Interviewer: The target is a TerB family tellurite resistance protein from Flammeovirga, possibly one domain of it.

Target sequence: MLFEKNEKKAVVKVVNDMMLSDGVIDVQEVVYLSLLKKKFKFDDKFIEESKKLTTSDSVSILKGMPDQKKEWVMKILFEMANVDNDFDANEKILLENIRVLIDYKG

Starting nanobody, numbered sequentially like the target: QVQLQESGGGLVEAGGSLRLSCLGSGLTSSILAMGWFRQAPGKEREFVASIAIGSGSTNYADSVKGRFTISRDNAKNTVYLQMSSLKPEDTAVYYCAGILEGFQYVWGQGTQVTVSS

Structure prediction before any mutation:
């Protein structure tokens, strides 16, 4: 499944925003972003470019994707949130809201 | 800054209805979504319903589907939760929440809903 460049930026932005949303960078979440670099074949410069998007713009790009791509994104976000088996209520809530924001029914 | 204020909570008999309101103030253009959460004594806060501000798309927890409706007043920064067919297990403090840029949350102070049998 091929993502377009703007779609990859939006995914990276949303992952990064989710990672930072609690105000503390988790080492496991940073490692997971590194794994995403391998899957999308991007570097740290691409991450810096993705940060120039707003959360709103990124969500809009993801919303415009076909459901198959949206499903993939939601699976990645779920795996990231559950990486240490400490999937708390706030992460659950955020995932449900991201699903609504990108209009993925499931 | 964004501030949220809930209203409309109270005591109601089982099978009854209530309508909660959440008024947003401040820099409300930064809100991506608004929603309702609830917390019963001794339990974790749980998702109830949400609405995406741009699209109007809604989502509901399974426990409230068909009984609760979230809506938004287009002319005001106000979100409503219409609750019907209320059950004693719906008793909780209901919190309005907003999601901002960077997925930062803003919370209201909560409004008590008590459903008597």
């Amino acid at each position: 499944m091929l993502f377009e460049k703007n779609e990859k930026k939006a995914v990276v932005k949303v992952v990064n925003d989710m990672m930072l949303s609690d105000g503390v960078i988790d080492v496991q979440e940073v490692v997971y972003l590194s794994l995403l670099k391998k899957k999308f074949k991007f570097d740290d410069k691409f991450i810096e470019e993705s940060k120039k998007l707003t959360t709103s713009d990124s969500v809009s790009i993801l919303k415009g994707m076909p459901d198959q791509k949206k499903e993939w994104v939601m699976k990645i976000l779920f795996e990231m949130a559950n990486v240490d088996n400490d999937f708390d209520a706030n992460e659950k809530i955020l995932l449900e809201n991201i699903r609504v924001l990108i209009d993925y029914k499931g | 800054q964004v501030q949220l204020q809930e209203s409309g909570g109270g005591l109601v008999e089982a099978g009854g209805s209530l309508r909660l309101s959440c008024l947003g103030s401040g820099l409300t253009s930064s809100i991506l979504a608004m929603g309702w959460f609830r917390q019963a004594p001794g339990k974790e806060r749980e998702f109830v319903a949400s609405i995406a501000i741009g699209s109007g798309s809604t989502n509901y927890a399974d426990s409230v589907k068909g009984r609760f409706t979230i809506s938004r007043d287009n002319a005001k920064n106000t979100v409503y939760l219409q609750m019907s067919s209320l059950k004693p297990e719906d008793t909780a403090v209901y919190y309005c929440a907003g999601i901002l840029e960077g997925f930062q949350y803003v919370w209201g102070q909560g409004t008590q809903v008590t459903v008597s049998s």

How does it sit?

Designer: All structures and binding outcomes here are computed, not measured. The binder lies against a mostly helical surface. In CDR3, its Phe103 nestles among target Val14, Asp17, Met18, Thr55, Val59, Leu94 and Ile98, while Glu101 and Gly102 hydrogen-bond to target Thr55. CDR2 meets target Glu96, Asn97, Arg99 and Val100, and framework Phe37 and Phe47 cover target Ile93.

Interviewer: What does N59P+I99F do? Binder Asn59 hydrogen-bonds to target Glu96 and Arg99 and touches Val100; binder Ile99 touches target Asn97.

Designer: Predicted affinity is about the same, so the start remains the running best. Phe99 reaches target Leu94, Asn97 and Leu101, but Pro59 keeps only Val100, and binder Ser50 loses its bond to Asn97. Gains and losses may cancel.

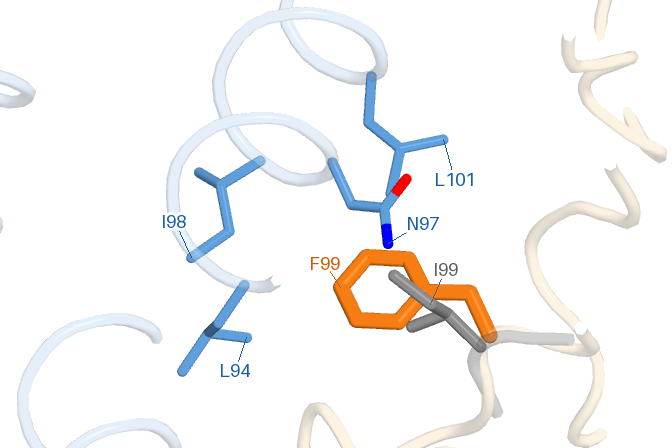
I99F near target Leu94, Asn97, Ile98 and Leu101, with the old side chain gray, the new orange and target residues blue. Only one of the repeated predictions is pictured each time, with dashes for its possible hydrogen bonds; the description keeps to bonds found in a majority of the models.

Interviewer: And S50A+E101A+F103V? Binder Ser50 bonds to target Asn97, Glu101 to Thr55 and Ser56, and Phe103 fills its pocket.

Designer: It ranks far worse, with no reliable pose. Removing polar anchors while shrinking the central aromatic probably costs too much, though the blame cannot be divided.

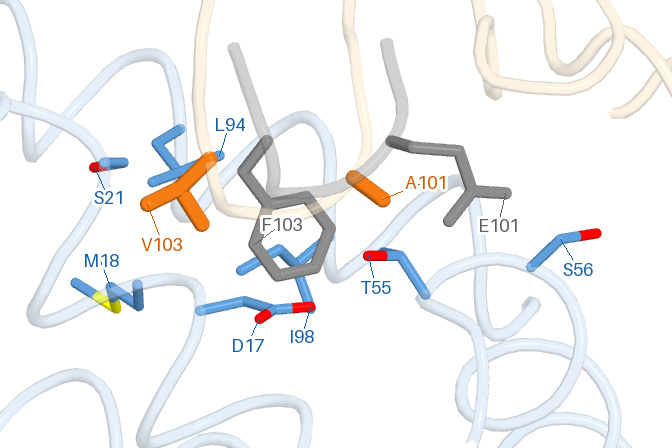
F103V and E101A, overlaid on the earlier pose, near target Asp17, Met18, Thr55 and Ser56.

Interviewer: What about S57A+N59E in CDR2? Ser57 grazes target Val100 and Asp103, and Asn59 bonds to Glu96 and Arg99.

Designer: Computed binding hardly moves, and neither is kept. Ala57 stays peripheral. Glu59 forms a salt bridge with target Arg99 but sits near the negative Glu96, which may offset it.

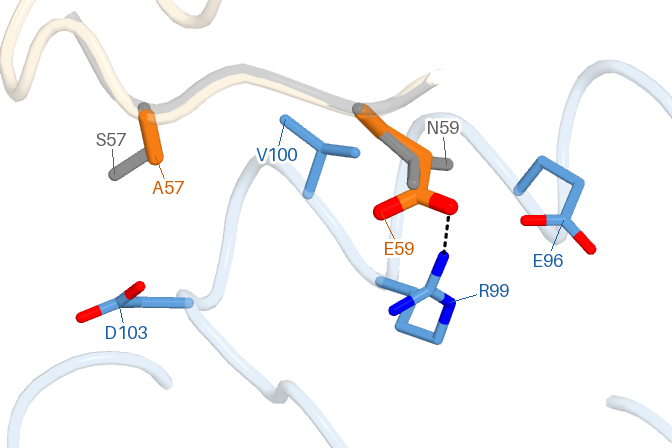
N59E and S57A beside target Glu96, Arg99, Val100 and Asp103.

Interviewer: Suppose that lightly touching serine changes alone, as S57N?

Designer: The design is level by the score, so the start stays. Asn57 hydrogen-bonds to target Asp103, while binder Gln104 loses its bond to the target's Ser21 backbone, perhaps an even trade.

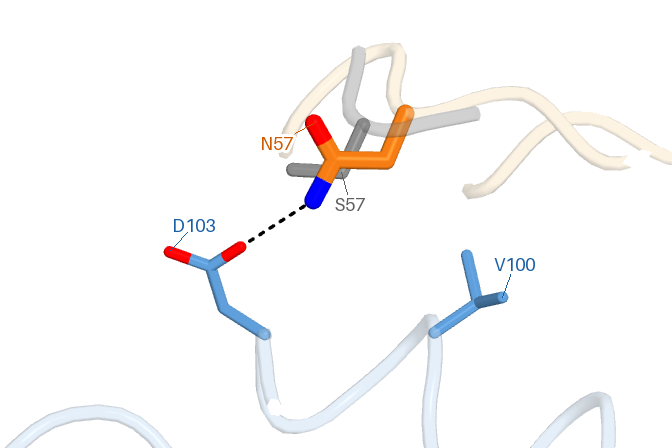
S57N beside target Val100 and Asp103.

Interviewer: How does L32F+G102Y+Y105R fare? Binder Leu32 rests on target Thr55, Ser56 and Leu101, Gly102 bonds to Thr55, and Tyr105 contacts Ile93 and the Leu94 backbone.

Designer: Predicted affinity is far lower, and the placement is uncertain. Larger rings may crowd the area around target Thr55, and arginine may suit the hydrophobic Ile93 poorly.

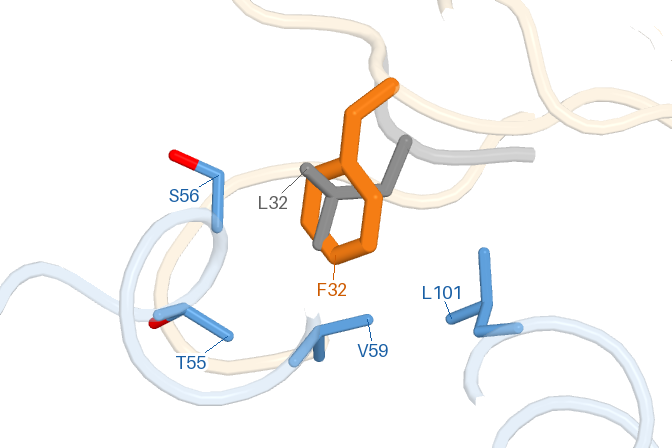
L32F near target Thr55, Ser56, Val59 and Leu101.

Interviewer: What of G102S alone, where the glycine's backbone bonds to target Thr55?

Designer: Computed binding goes down sharply, and no convincing pose emerges. Even a small side chain is costly, suggesting that room is scarce or the loop needs a backbone shape that glycine adopts most easily.

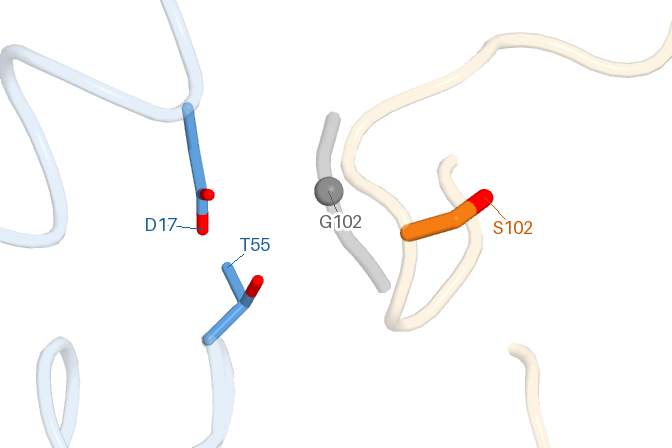
G102S, overlaid on the earlier pose, near target Asp17 and Thr55.

Interviewer: Take A33L+Q104K. Ala33 in CDR1 just brushes target Leu101, and Gln104 in CDR3 touches Ser21 and bonds to its backbone.

Designer: This ranks better and becomes the running best. Leu33 lies against target Asn97, Val100 and Leu101, although binder Leu32 lets go of Leu101. Lys104 has no lasting contact. The added hydrophobic packing is a plausible cause, but neither mutation appears alone.

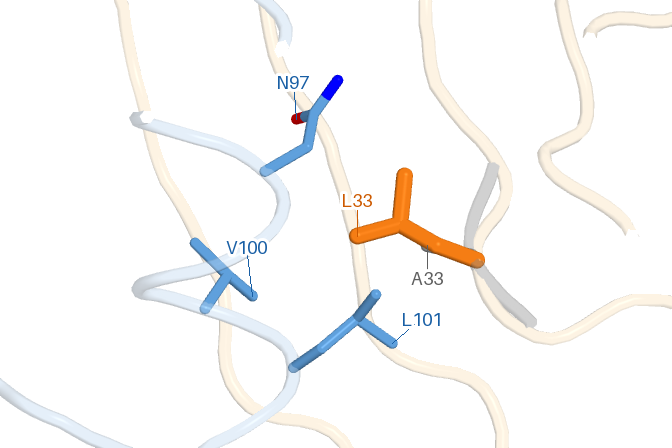
A33L beside target Asn97, Val100 and Leu101.

Interviewer: From there, N59D+F103P? Binder Asn59 now touches only target Val100, and Phe103 still occupies its pocket.

Designer: The design is far inferior by the score and lacks a dependable pose. Proline cannot fill the ring's space and constrains the loop; aspartate may also be repelled by target Glu96.

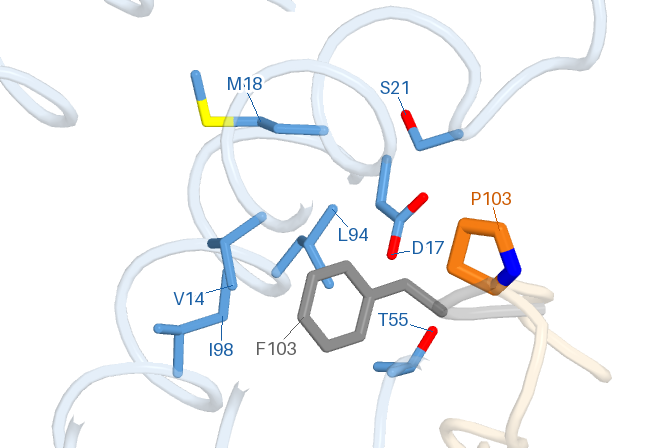
F103P near target Val14, Asp17, Met18, Leu94 and Ile98.

Interviewer: And L32V+S50R+S57R? Binder Leu32 touches target Thr55 and Ser56, Ser50 bonds to Asn97, and Ser57 now bonds to Asp103.

Designer: It ranks much worse, with no trustworthy placement. Long arginines may not fit where serines make short bonds, despite the acidic target residues nearby, and valine has less reach than leucine.

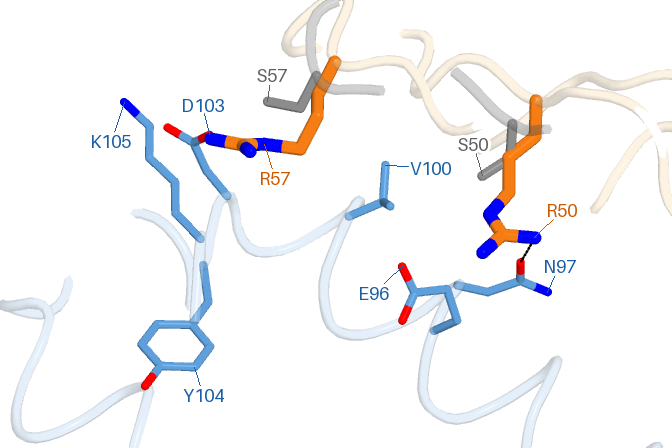
S57R and S50R near target Glu96, Asn97, Val100 and Asp103.

Interviewer: What happens with L33Q+S57D+F103W? Binder Leu33 covers target Asn97, Val100 and Leu101, Ser57 bonds to Asp103, and Phe103 is in the pocket.

Designer: Predicted affinity is much lower. Gln33 keeps only target Leu101, and Asp57 trades Asp103 for a salt bridge with Lys63. Trp103 gains Leu101 but loses Val14 and Met18, so the larger ring may fit poorly, though any of these mutations could contribute.

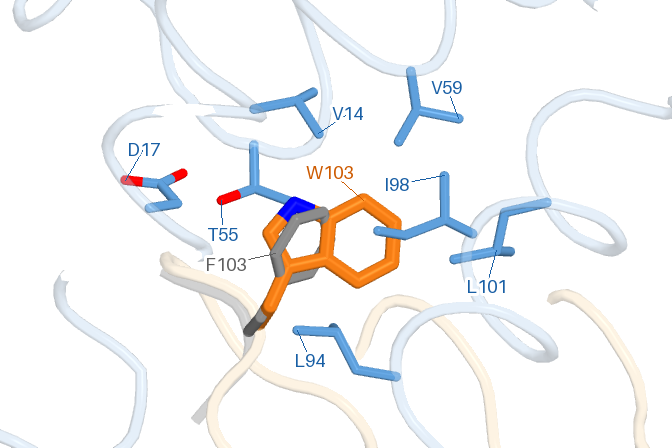
F103W among target Val14, Asp17, Leu94, Ile98 and Leu101.

Interviewer: Consider T28I+S57N+T58V. Binder Thr28 has no stable target contact, Ser57 bonds to target Asp103, and Thr58 skims Val100.

Designer: Computed binding goes up, making this the running best. Asn57 bonds to both target Asp103 and the Val100 backbone, and binder Lys104 gains a bond to the target's Leu20 backbone and a salt bridge with Asp22. Ile28 and Val58 add no contacts. The new bonds may help, but S57N alone was neutral earlier, so the credit stays shared.

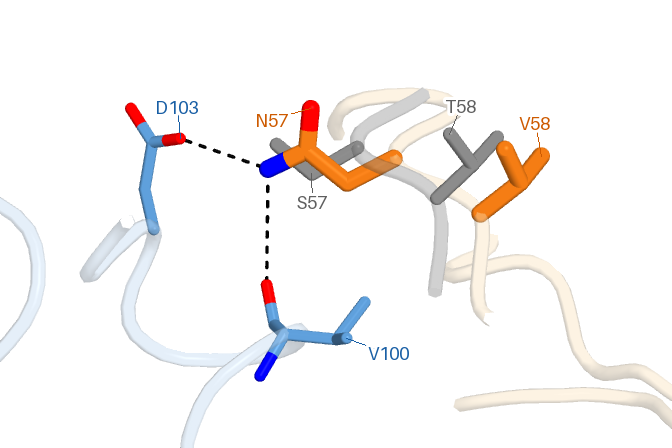
S57N and T58V beside target Val100 and Asp103.

Interviewer: How about A52H? That CDR2 alanine lightly touches target Val100 and Leu101.

Designer: By the score, it is far inferior. His52 presses on target Leu101, while binder Phe103 loses Met18 and Lys104 loses its salt bridge. The ring probably acts as a wedge, disturbing contacts some distance away.

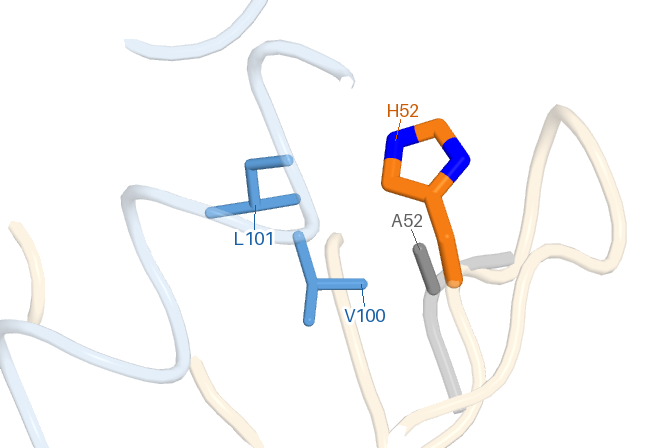
A52H beside target Val100 and Leu101.

Interviewer: And S55G, where the binder's serine grazes target Lys63 and Val100?

Designer: Predicted affinity is essentially unchanged, and the running best stands. Gly55 still brushes Lys63. Binder Lys104 loses its links to target Leu20 and Asp22, suggesting that they matter little.

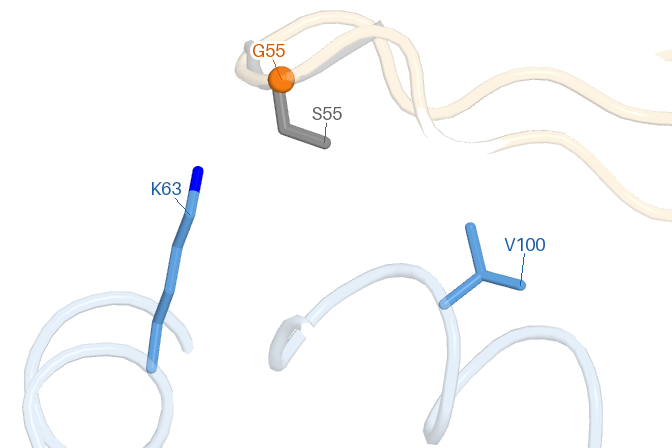
S55G near target Lys63 and Val100.

Interviewer: What about L32I+L33Y+N59Y? Binder Leu32 touches target Thr55 and Ser56, Leu33 touches Asn97 and Leu101, and Asn59 touches Val100.

Designer: It ranks worse, and the binder shifts. Ile32 keeps only Thr55, Tyr33 only Leu101, and Tyr59 covers Val100 and Leu101. Framework Glu44 gains a salt bridge with target Lys92, but binder Asn57 loses Asp103, Ile99 loses Asn97 and Phe103 loses Asp17. The bulky tyrosines may force the move.

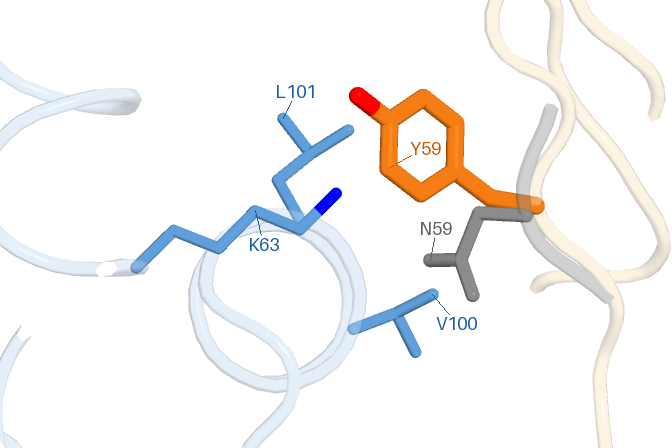
N59Y, with the old binder overlaid on the new pose, near target Lys63, Val100 and Leu101.

Interviewer: Then N57P+G102S? Binder Asn57 bonds to target Val100 and Asp103, and Gly102 to Thr55.

Designer: Computed binding goes down steeply, leaving no credible pose. G102S was enough for that earlier, so proline's share is unclear, though it cannot donate the hydrogen bonds that asparagine does.

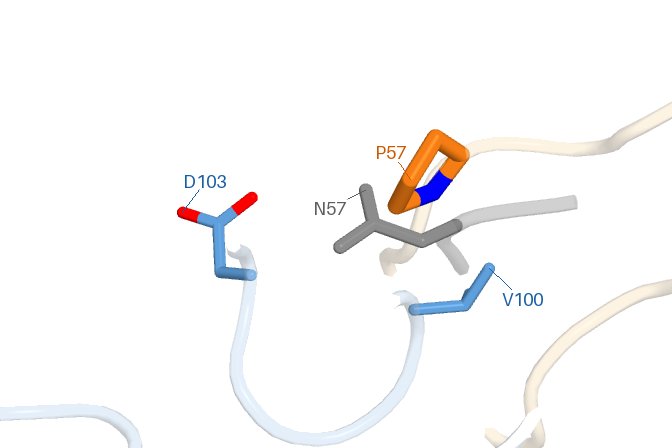
N57P near target Val100 and Asp103.

Interviewer: What does I99L do? This CDR3 isoleucine rests against target Asn97.

Designer: The design is superior by the score and takes over as the running best. Leu99 contacts target Leu94 instead, and binder Lys104 loses its salt bridge. Leucine branches farther from the backbone and may fit this hydrophobic neighbor more comfortably. Phenylalanine also reached Leu94, alongside N59P, without a net gain, so contact alone may not suffice.

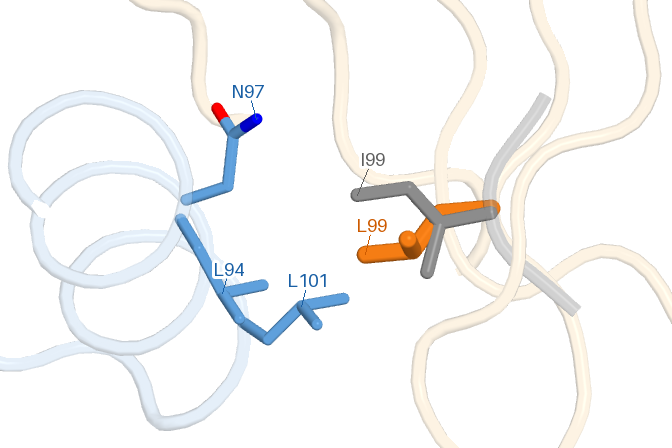
I99L beside target Leu94, Asn97 and Leu101.

Interviewer: And G102D, at the glycine whose backbone bonds to target Thr55?

Designer: Predicted affinity is far lower. Asp102 keeps that bond and forms a salt bridge with target Lys13, but sits near the negative Asp17. Binder Glu101 loses its own bridge to Lys13 and its contact with Thr54, while bonding to Ser56. Since uncharged serine also fares badly, losing glycine's compactness or flexibility is the likelier common cause.

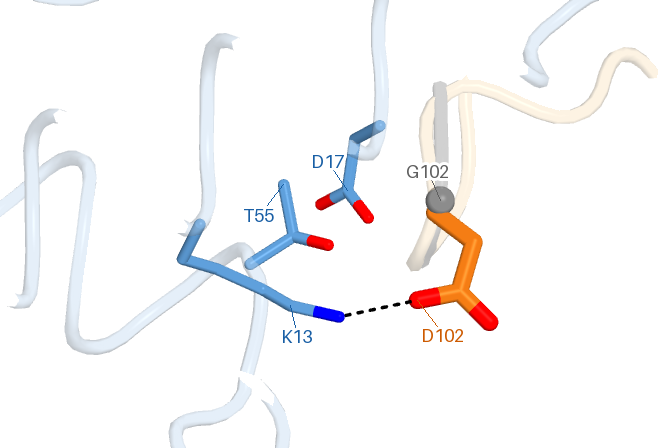
G102D near target Lys13, Asp17 and Thr55.

Interviewer: How does S50H+K104Q compare? Binder Ser50 bonds to target Asn97, and Lys104 now only skims Ser21.

Designer: It ranks worse. His50 keeps the bond and lies against target Glu96, Asn97 and Val100, while Gln104 stays marginal. Binder Asn59 and Leu99 gain contacts, but Phe103 loses target Val59. The larger histidine may unseat that ring, though the contacts do not settle the cause.

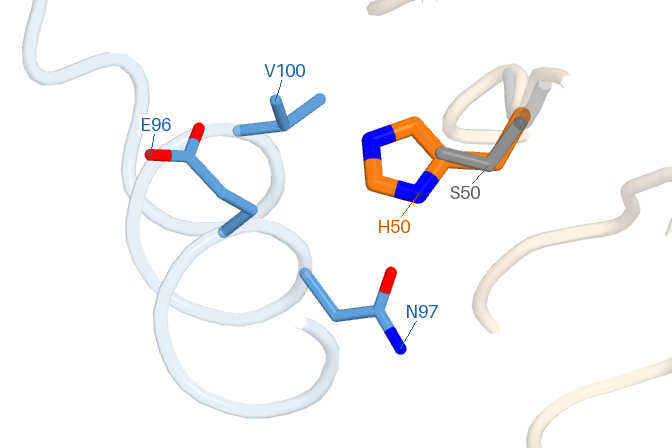
S50H beside target Glu96, Asn97 and Val100.

Interviewer: What about L33K+L99Q+G102N? Binder Leu33 touches target Asn97 and Leu101, Leu99 touches Leu94, and Gly102 bonds to Thr55.

Designer: Computed binding goes down heavily, with no settled pose. Polar side chains probably suit those target leucines poorly, and replacing the glycine could be enough by itself.

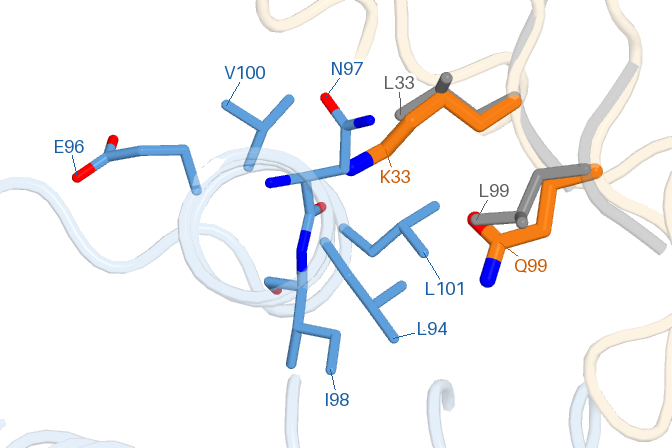
L33K and L99Q, overlaid on the earlier pose, near target Leu94, Asn97, Val100 and Leu101.

Interviewer: Which design comes out best overall?

Designer: The one carrying T28I+A33L+S57N+T58V+I99L+Q104K. It ranks far better than the start, and its predicted interface is confident.

Final sequence: QVQLQESGGGLVEAGGSLRLSCLGSGLISSILLMGWFRQAPGKEREFVASIAIGSGNVNYADSVKGRFTISRDNAKNTVYLQMSSLKPEDTAVYYCAGLLEGFKYVWGQGTQVTVSS

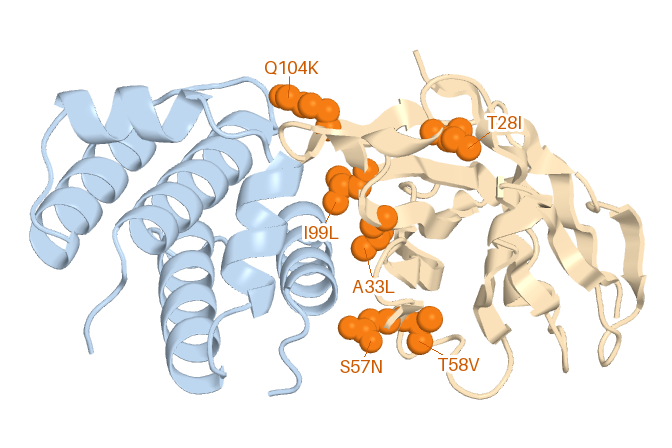
The whole final complex, with the target pale blue, the binder pale orange and side chains that differ from the start as orange spheres.

Interviewer: So what does this target want from a binder?

Designer: The predictions favor a central Phe103 in the pocket lined by target Val14, Met18, Val59, Leu94 and Ile98, although its replacements all came with other mutations. Beside it they favor Gly102, and Glu101 bonding to target Thr55 and Lys13. Binder leucines at 32, 33 and 99 cover target Thr55, Leu101 and Leu94, while Phe37 and Phe47 cover Ile93. Compact polar residues supply hydrogen bonds: binder Ser50 to target Asn97, and Asn57 to Val100 and Asp103. Binder Tyr105 also bonds to Asn97, and positions 55 and 59 look more forgiving.

The predictions argue most clearly against replacing binder Gly102 or putting a bulky ring at Ala52, and more tentatively against enlarging Ser50 or making the leucines polar. An added salt bridge is no guarantee of higher predicted affinity; a close fit that leaves CDR3 seated appears to matter more.